# Tuning a minibinder against a RelE/ParE family toxin

The target was a RelE/ParE family toxin from a type II toxin-antitoxin system of Bacillota, and the starting design was a helical minibinder of 90 residues.

Target sequence: MNVYTYKTAGGKDLIIEFIQSLDKPEKAEGMLILKILKDGSSVELAKLKAERFDGAIWEIKFKNHNRIFFVFENENDIYLLHACKKQKNKTELKDKRLVFQRCKEMLKKR

Starting design: SEQEIAEAALAAGLSPDEVKNMLKNIKIHRKSDKKIKKYAKYLNFSLMSKFSLLIIKRDEGGDAKELKKEYKELLAELKAVAAEKRAAEQ

Backbone model:
Amino acid sequence: MNVYTYKTAGGKDLIIEFIQSLDKPEKAEGMLILKILKDGSSVELAKLKAERFDGAIWEIKFKNHNRIFFVFENENDIYLLHACKKQKNKTELKDKRLVFQRCKEMLKKR
Amino acid sequence: SEQEIAEAALAAGLSPDEVKNMLKNIKIHRKSDKKIKKYAKYLNFSLMSKFSLLIIKRDEGGDAKELKKEYKELLAELKAVAAEKRAAEQ
């Protein structure tokens, strides 16, 4: 699939920045998820821990409570909205607000 | 609540008929979501994308009759995938 990531006005890739900030085992799994989303077979995609978060928004969970939030732009294109580590077994309000706002921005551009 | 949704939609400039269609779409999606949850483990990325795009079409004010038809087709495809995987496990 074609994978697009949320970037700041200055062009900073916030998804890559988050993954690169992680400890080595978590970083490796985060980078593998991106590779599988881009180049993965249906079997490899099926191994991802993907669940519906809210509405049209999905999340992929990975090692040590990390998740990547995304939305489908169409059947072949996905947009990565936000990545964070879950605290106290819940997604914090600040992260939820970013995910919903970035989803709305993406849908408006379509 | 439905009343809050209707009031917000009227304030945004939607006609009463458009508000009725929006409320029908929400009800259709809620009923269909319950059925899909029973087969959630058989959702692959293709079916996930179709489900997400239906939610977006609902939010953009899609025709209720068409959404209901598309949702039935999605559920039928999901049931077919579930049947194939169960057969392969034997």
């Amino acid at each position: 699939m074609n994978v697009y990531t949320y970037k700041t006005a200055g062009g900073k890739d916030l998804i890559i920045e988050f993954i690169q900030s992680l400890d080595k085992p978590e970083k490796a799994e985060g980078m593998l998820i991106l590779k599988i989303l881009k180049d993965g077979s249906s079997v490899e995609l099926a191994k991802l821990k993907a669940e519906r978060f809210d509405g049209a928004i999905w999340e992929i969970k990975f090692k040590n409570h990390n998740r990547i939030f995304f939305v489908f732009e169409n059947e072949n294109d996905i947009y990565l909205l936000h990545a964070c580590k879950k605290q106290k077994n819940k997604t914090e309000l600040k992260d939820k607000r970013l995910v919903f706002q970035r989803c709305k921005e993406m849908l408006k551009k379509r | 609540s439905e009343q809050e949704i209707a009031e917000a939609a009227l304030a945004a400039g939607l006609s009463p008929d458009e508000v009725k269609n929006m409320l029908k779409n929400i009800k259709i999606h809620r009923k269909s979501d319950k059925k899909i949850k029973k087969y959630a483990k058989y959702l692959n990325f293709s079916l996930m994308s179709k489900f997400s795009l239906l939610i977006i079409k609902r939010d953009e004010g899609g025709d209720a009759k068409e959404l209901k038809k598309e949702y039935k087709e999605l559920l039928a495809e999901l049931k077919a995938v579930a049947a194939e995987k169960r057969a392969a496990e034997q």

The binder sat mainly on its third helix. Near the beginning of that helix, F45 reached into a hydrophobic pocket lined by the target's M1, L37, L45, L48, A50, F70 and F72. Successive turns ran past the target's strand residues W58 and F72 and its G55/A56 loop, ending in a salt bridge from binder E60 to target R110. From the second helix, D33 paired with target R52, although the binder's K37 placed a like charge nearby.

All structures and outcomes here were computed, with binding predicted from a model's score for the interface and never measured. Each variant was built on the baseline, the best design up to that point, and compared with it. Replacements always refer to the binder.

## Variant 1: S49->H

S49, in the third helix, rested against target F72. With histidine there, the design was predicted to bind worse.

H49 reached the target's F72, N74 and E75, and small contacts appeared elsewhere, but binder F45 lost target A50, L53 lost target N74 and I55 lost target A56. The bulky ring may have nudged the helix out of its close fit.

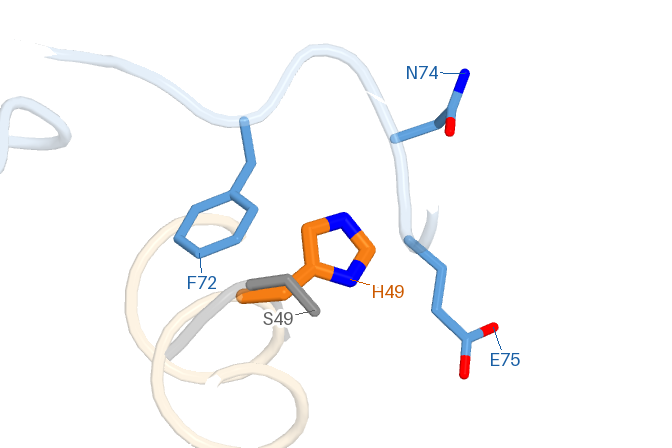
S49->H beside target F72, N74 and E75, with the old side chain in gray, the new one in orange and target residues in blue. Throughout, dashed lines are the polar contacts of just the one model drawn; the description keeps to bonds found in a majority of the models.

## Variant 2: F45->L + I55->N

F45 occupied the hydrophobic pocket, while I55, farther along the same helix, lay against target G55 and A56. The pair of replacements was far inferior by the score.

The model could no longer place the binder reliably. Leucine offers less surface than phenylalanine, and asparagine puts a polar amide where a hydrocarbon had been, so either could have contributed.

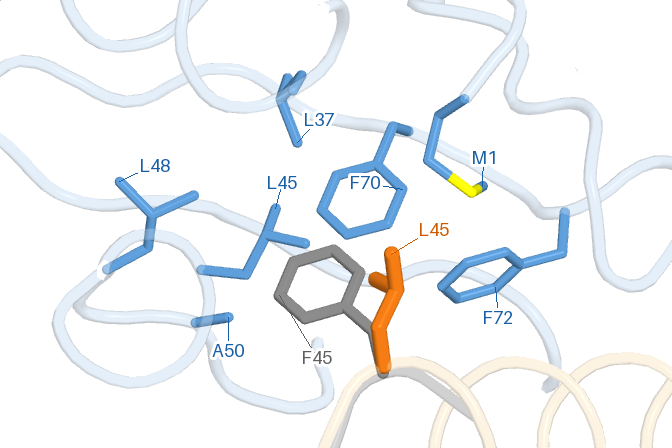
F45->L at the target pocket that includes M1, L37, L45, F70 and F72.

## Variant 3: S52->A + L53->P

S52 touched target A56 and hydrogen-bonded to target W58, and its neighbour L53 leaned on target N74. Predicted binding fell sharply when both were replaced.

No dependable arrangement of the complex emerged. Alanine lacks the hydroxyl for that hydrogen bond, and proline tends to break a helix. Both are plausible causes, and this variant could not separate them.

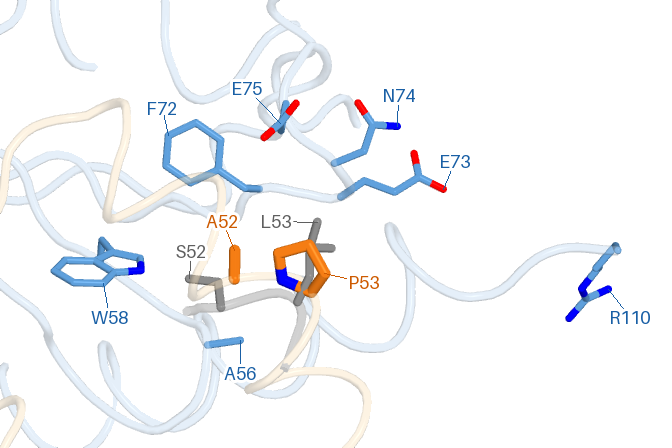
S52->A + L53->P, with target residues including A56, W58, F72 and N74.

## Variant 4: F45->I

This time the pocket phenylalanine alone was replaced, by isoleucine. The result was inferior by the score.

I45 still touched the target's M1, L45 and F72 but missed L37, L48, A50 and F70, while binder M48 picked up target A50. Hydrophobicity alone seemed insufficient: a short, branched side chain could not fill the space as the ring had.

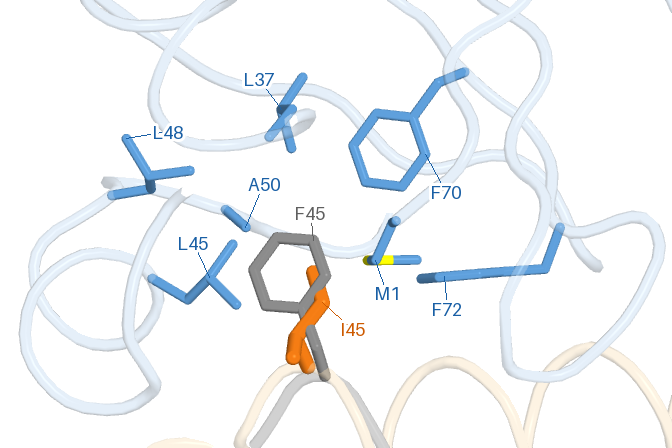
F45->I among target M1, L37, L45, L48, A50, F70 and F72.

## Variant 5: S46->K

S46 sat next to the pocket residue and had no lasting contact with the target. The lysine variant was predicted to bind worse.

K46 found no partner either, and binder F45 lost its contact with target A50. The replacement may have disturbed how the beginning of the helix was seated, though the contacts offered little explanation.

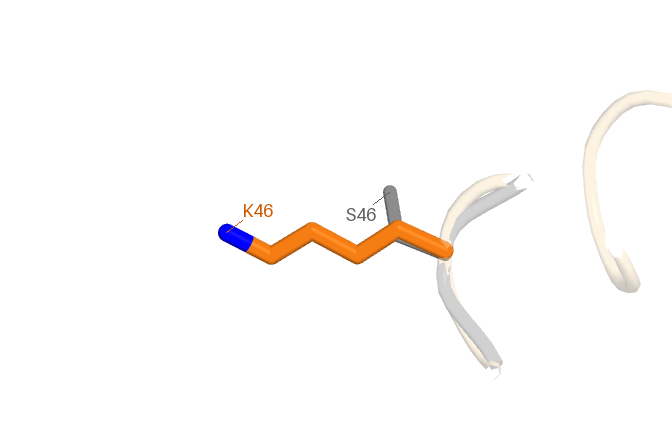
S46->K, with no target residue close enough to be drawn.

## Variant 6: F45->Y + S49->D

F45 in the pocket and S49 one turn later both touched target F72. Changing them to tyrosine and aspartate made predicted binding much worse.

The binder's placement became uncertain. Tyrosine would bring a hydroxyl into an oily pocket, and aspartate would put a negative charge beside target F72 and near target E75. Neither was tested alone.

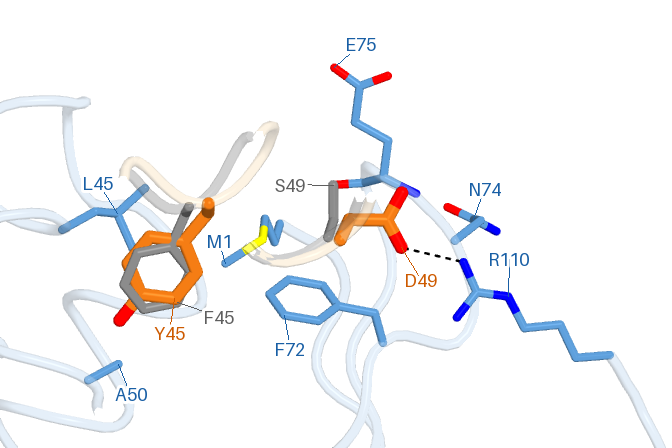
F45->Y + S49->D, with target residues including M1, L45, F72 and E75.

## Variant 7: M48->Y

M48, in the third helix, lay against the target's aromatic W58 and F72. By the score, tyrosine was far inferior.

The model settled on no convincing complex. Methionine is slender and flexible, and a rigid ring with a polar tip probably could not fit the same space.

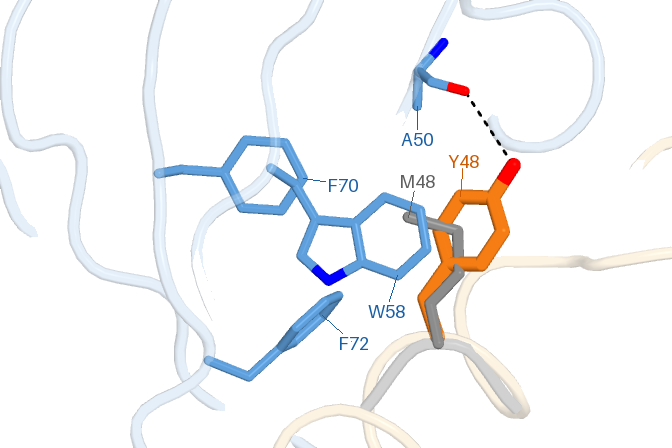
M48->Y near target A50, W58, F70 and F72.

## Variant 8: M48->L

Leucine was a more conservative replacement for the methionine against target W58 and F72. This design was predicted to bind worse than the baseline.

L48 kept both contacts, but binder S52 lost target A56 and its hydrogen bond to target W58, now merely resting against that ring. Together with the tyrosine result, this suggested that methionine's unbranched shape let the neighbouring turn sit snugly.

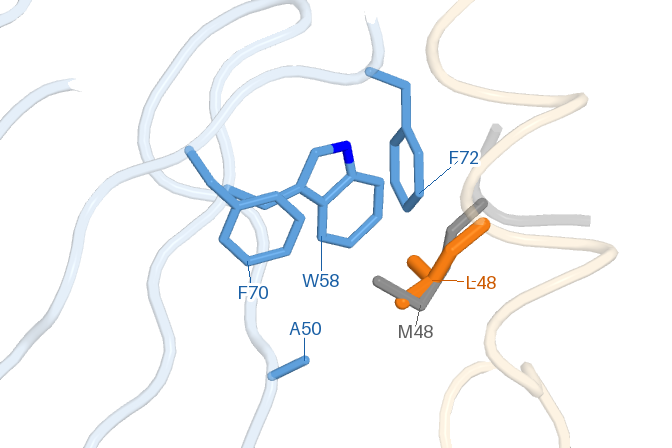
M48->L near target A50, W58, F70 and F72.

## Variant 9: F45->E

Glutamate took the place of the phenylalanine in the hydrophobic pocket. The variant scored as far inferior.

No trustworthy binding position remained. Burying a carboxylate among nonpolar side chains costs it its water without offering a countercharge, which likely compounded the loss of the ring.

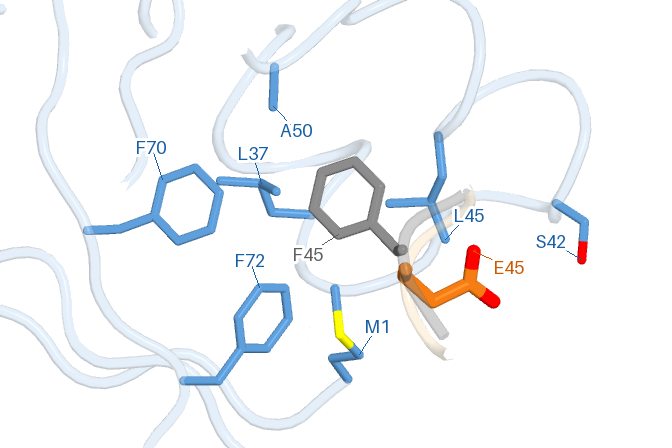
F45->E at the target pocket, including M1, L37, L45, F70 and F72.

## Variant 10: S49->A

The serine against target F72 was replaced with alanine. The design was predicted to bind better, and it became the baseline.

A49 kept target F72 and also touched target E75, as did the neighbouring binder residue K50. Alanine favours a helix and presents a small nonpolar surface to the aromatic ring. That probably allowed a close approach that the larger histidine had hindered.

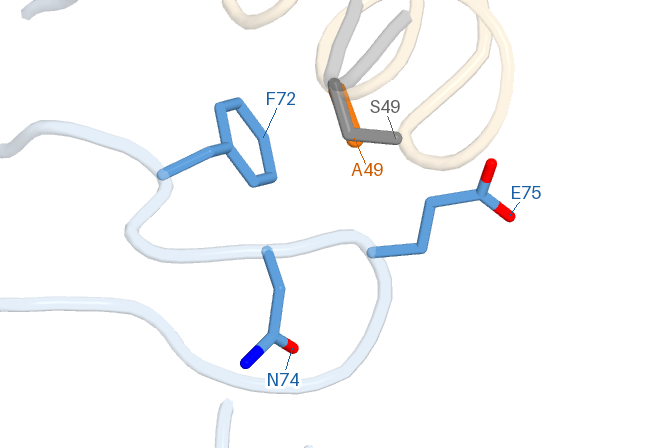
S49->A beside target F72, N74 and E75.

## Variant 11: H29->R + I36->L

Both positions were in the second helix, where H29 only grazed target R52 and I36 had no persistent target contact. This combination was superior by the score, and both replacements were carried forward.

L36 now lay against target R52, while R29 had no regular partner. Leucine may have supported the hydrocarbon part of the target's arginine, but the gain could not be assigned to either replacement alone.

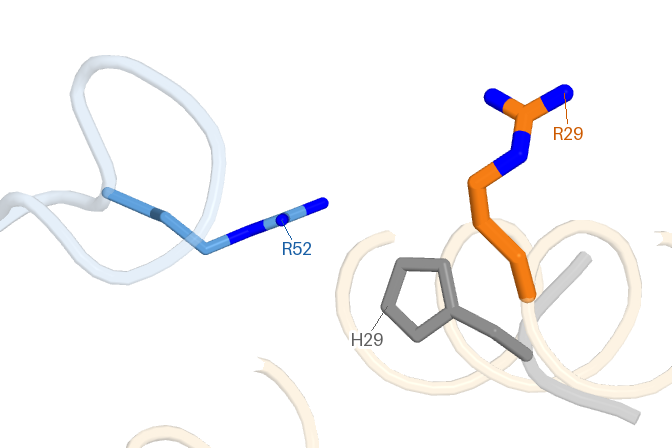
H29->R, shown with target R52.

## Variant 12: A6->E

A6 was in the first helix and did not engage the target. Glutamate there lowered predicted binding.

E6 did not engage it either, and the interface contacts were unchanged, leaving the result unexplained.

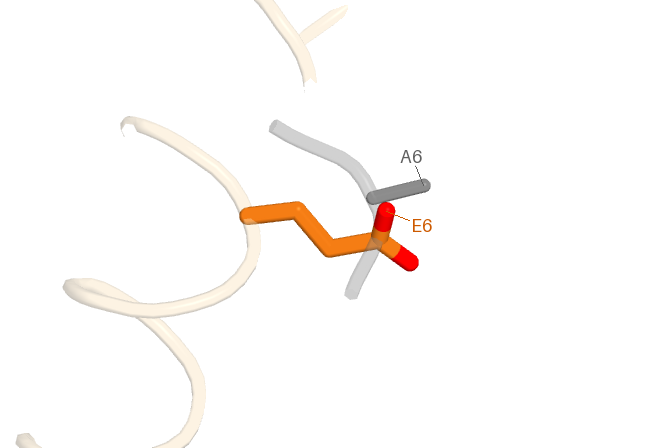
A6->E, with no target residue near enough to appear.

## Variant 13: L23->E

L23, in the second helix, made no consistent contact with the target. The glutamate variant was predicted to bind far worse.

E23 made none either, yet the interface changed. Binder L36 lost target R52 and F45 lost target A50. The first helix now met the target, with binder E4 and A8 at target K96 and binder I5 at target F100. The leucine may have helped hold the binder's helices together, so that a charge there rearranged them.

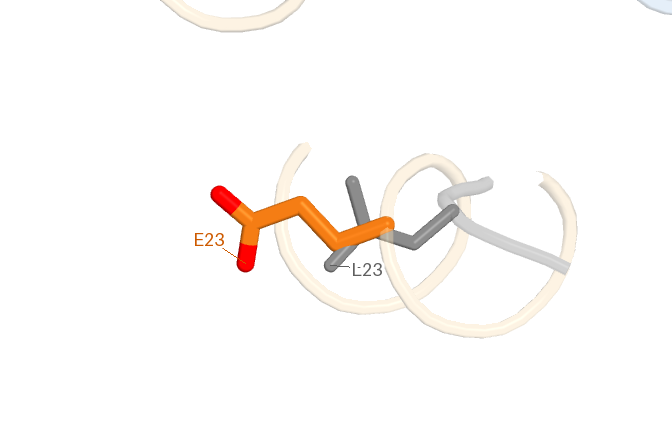
L23->E, with the baseline binder overlaid on the variant's pose and no target residue close enough to be drawn.

## Variant 14: F45->I + E60->A

These replacements lay at opposite ends of the third helix's contact surface: F45 in the pocket and E60 paired with target R110. Together they were far inferior by the score.

I45 touched only target M1 and F72, and A60 had no partner. Isoleucine alone had caused a more moderate decline, so losing the salt bridge probably added to it, although that earlier comparison used a different baseline.

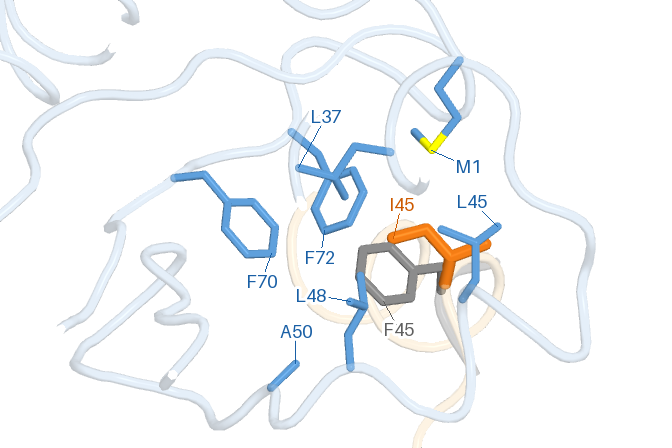
F45->I with the target's pocket residues, including M1, L45, F70 and F72.

## Variant 15: I55->R

I55 covered target G55 and A56. With arginine in its place, the binder was expected to bind much worse.

Its position on the target could not be predicted with confidence. That small-residue loop seemed to suit a compact nonpolar partner, and a long cation might also have been repelled by nearby target R52.

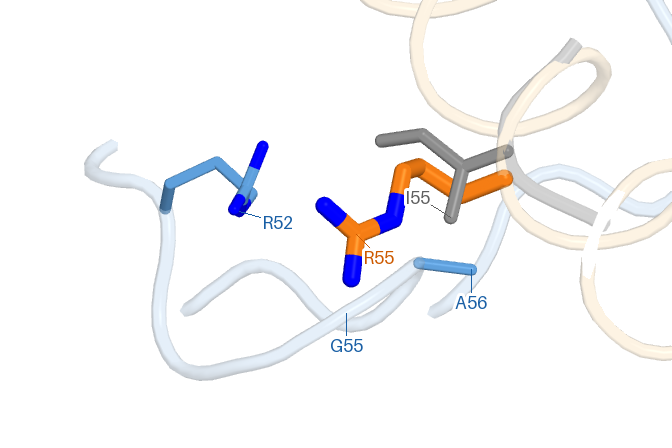
I55->R near target R52, G55 and A56.

## Variant 16: A49->S + I56->E

A49, against target F72, went back to serine, and I56, which touched target A56 and L107, became glutamate. The score put this variant far below the baseline.

The model found no reliable docking. Since the starting design had docked with S49, the charge on a hydrophobic patch was the likelier main cause, though it was not tested separately.

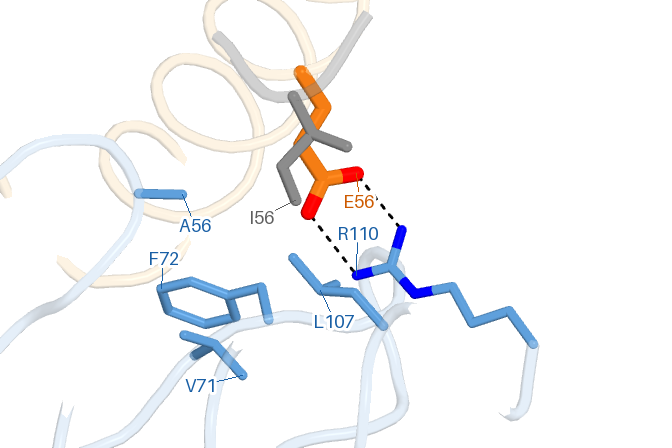
I56->E among target A56, V71, F72, L107 and R110.

## Variant 17: D33->E + L53->Q

D33 formed the salt bridge with target R52, and L53 lay against target N74 and E75 in this baseline. The double replacement was predicted to bind worse.

E33 preserved the salt bridge, but binder L36 lost target R52. Q53 traded the leucine's contacts for a hydrogen bond to the backbone of target F72. The new bond apparently did not offset the lost packing, though the share of each replacement was unclear.

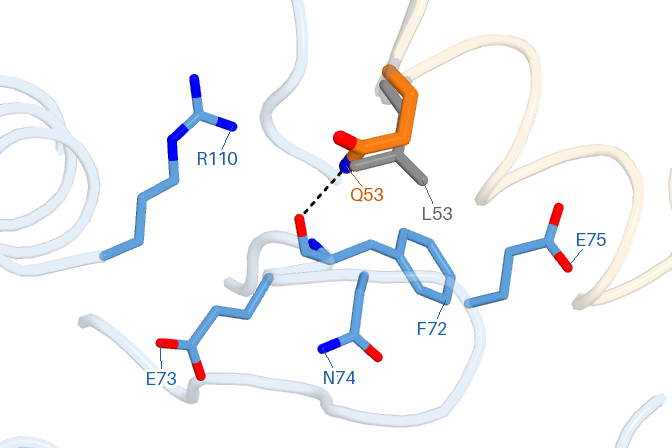
L53->Q near target F72, E73, N74, E75 and R110.

## Variant 18: I56->Y

Tyrosine replaced the isoleucine that touched target A56 and L107. It came out inferior by the score.

Y56 kept those contacts, added target F72 and R110, and hydrogen-bonded to the backbone of F72. In the second helix, R29 gained a salt bridge to target D54 while L36 lost target R52. The longer contact list did not explain the decline; perhaps the large ring shifted the binder into a less comfortable fit.

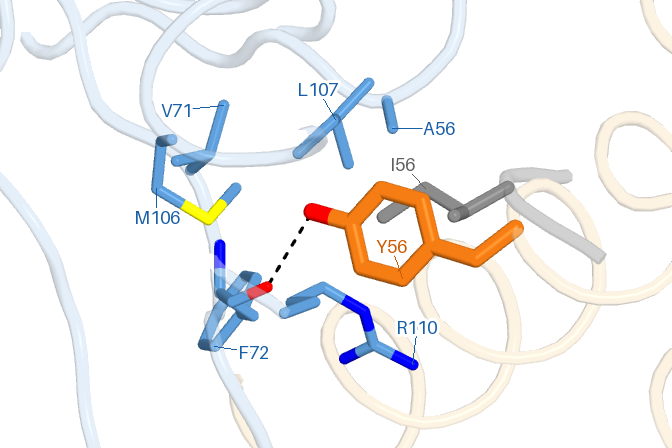
I56->Y among target residues including A56, F72, L107 and R110.

## Variant 19: R58->M

R58 was in the third helix but had no sustained contact with the target. Methionine there was predicted to bind better and was kept.

M58 also stayed clear of the target, and the only contact change was that binder I55 lost target A56. The contacts did not account for the gain, which might have come from better packing within the binder or the removal of a positive charge.

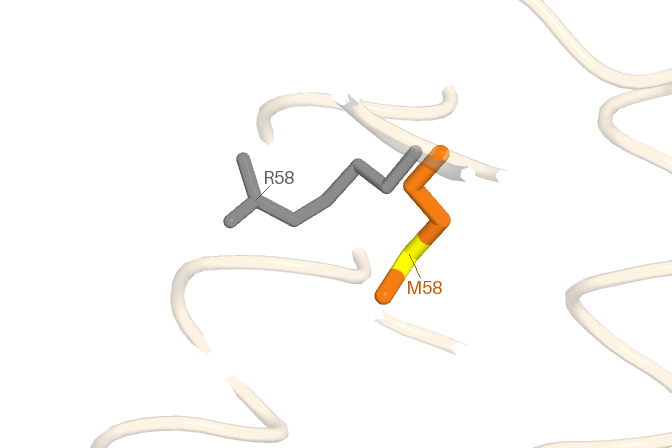
R58->M, with no target residue within drawing range.

## The final design

The best design was variant 19, carrying H29->R + I36->L + S49->A + R58->M. It was far superior to the start by the score, and its interface was predicted with confidence.

Final design: SEQEIAEAALAAGLSPDEVKNMLKNIKIRRKSDKKLKKYAKYLNFSLMAKFSLLIIKMDEGGDAKELKKEYKELLAELKAVAAEKRAAEQ

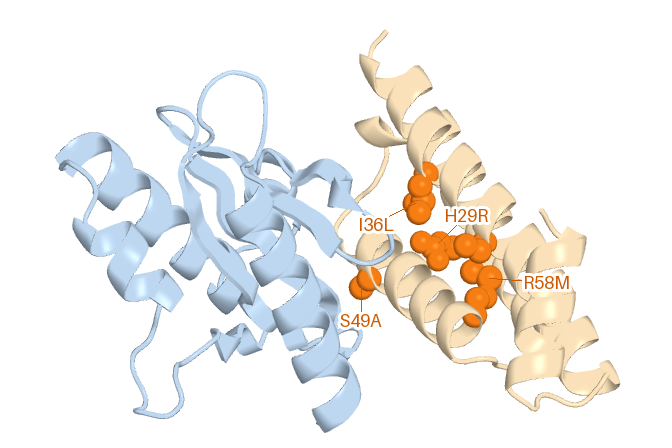
The whole final complex, with the target in pale blue, the binder in pale orange and side chains that differ from the start as orange spheres.

## What this target wants from a binder

The predictions favored an intact helix with a closely fitted, mostly nonpolar face. Binder position 45 did best as phenylalanine, filling the pocket around target M1, L37, L45, F70 and F72. Position 48 preferred flexible methionine against target W58 and F72, and position 49 preferred little alanine. Isoleucines at 55 and 56 suited target G55 and the A56/L107 patch, respectively.

The best design also kept binder S52 hydrogen-bonded to target W58 and L53 against target N74, with acidic D33 and E60 pairing with target R52 and R110. Binder L36 added packing at R52. These positions were changed only in combination, so their individual worth was less certain.

The predictions argued against charges on the nonpolar face, a smaller residue in the pocket, extra bulk at binder positions 48, 49 and 56, and probably proline within the contact helix. They also favored care away from the interface, where keeping binder A6, L23 and S46 and introducing M58 all mattered without any direct contact.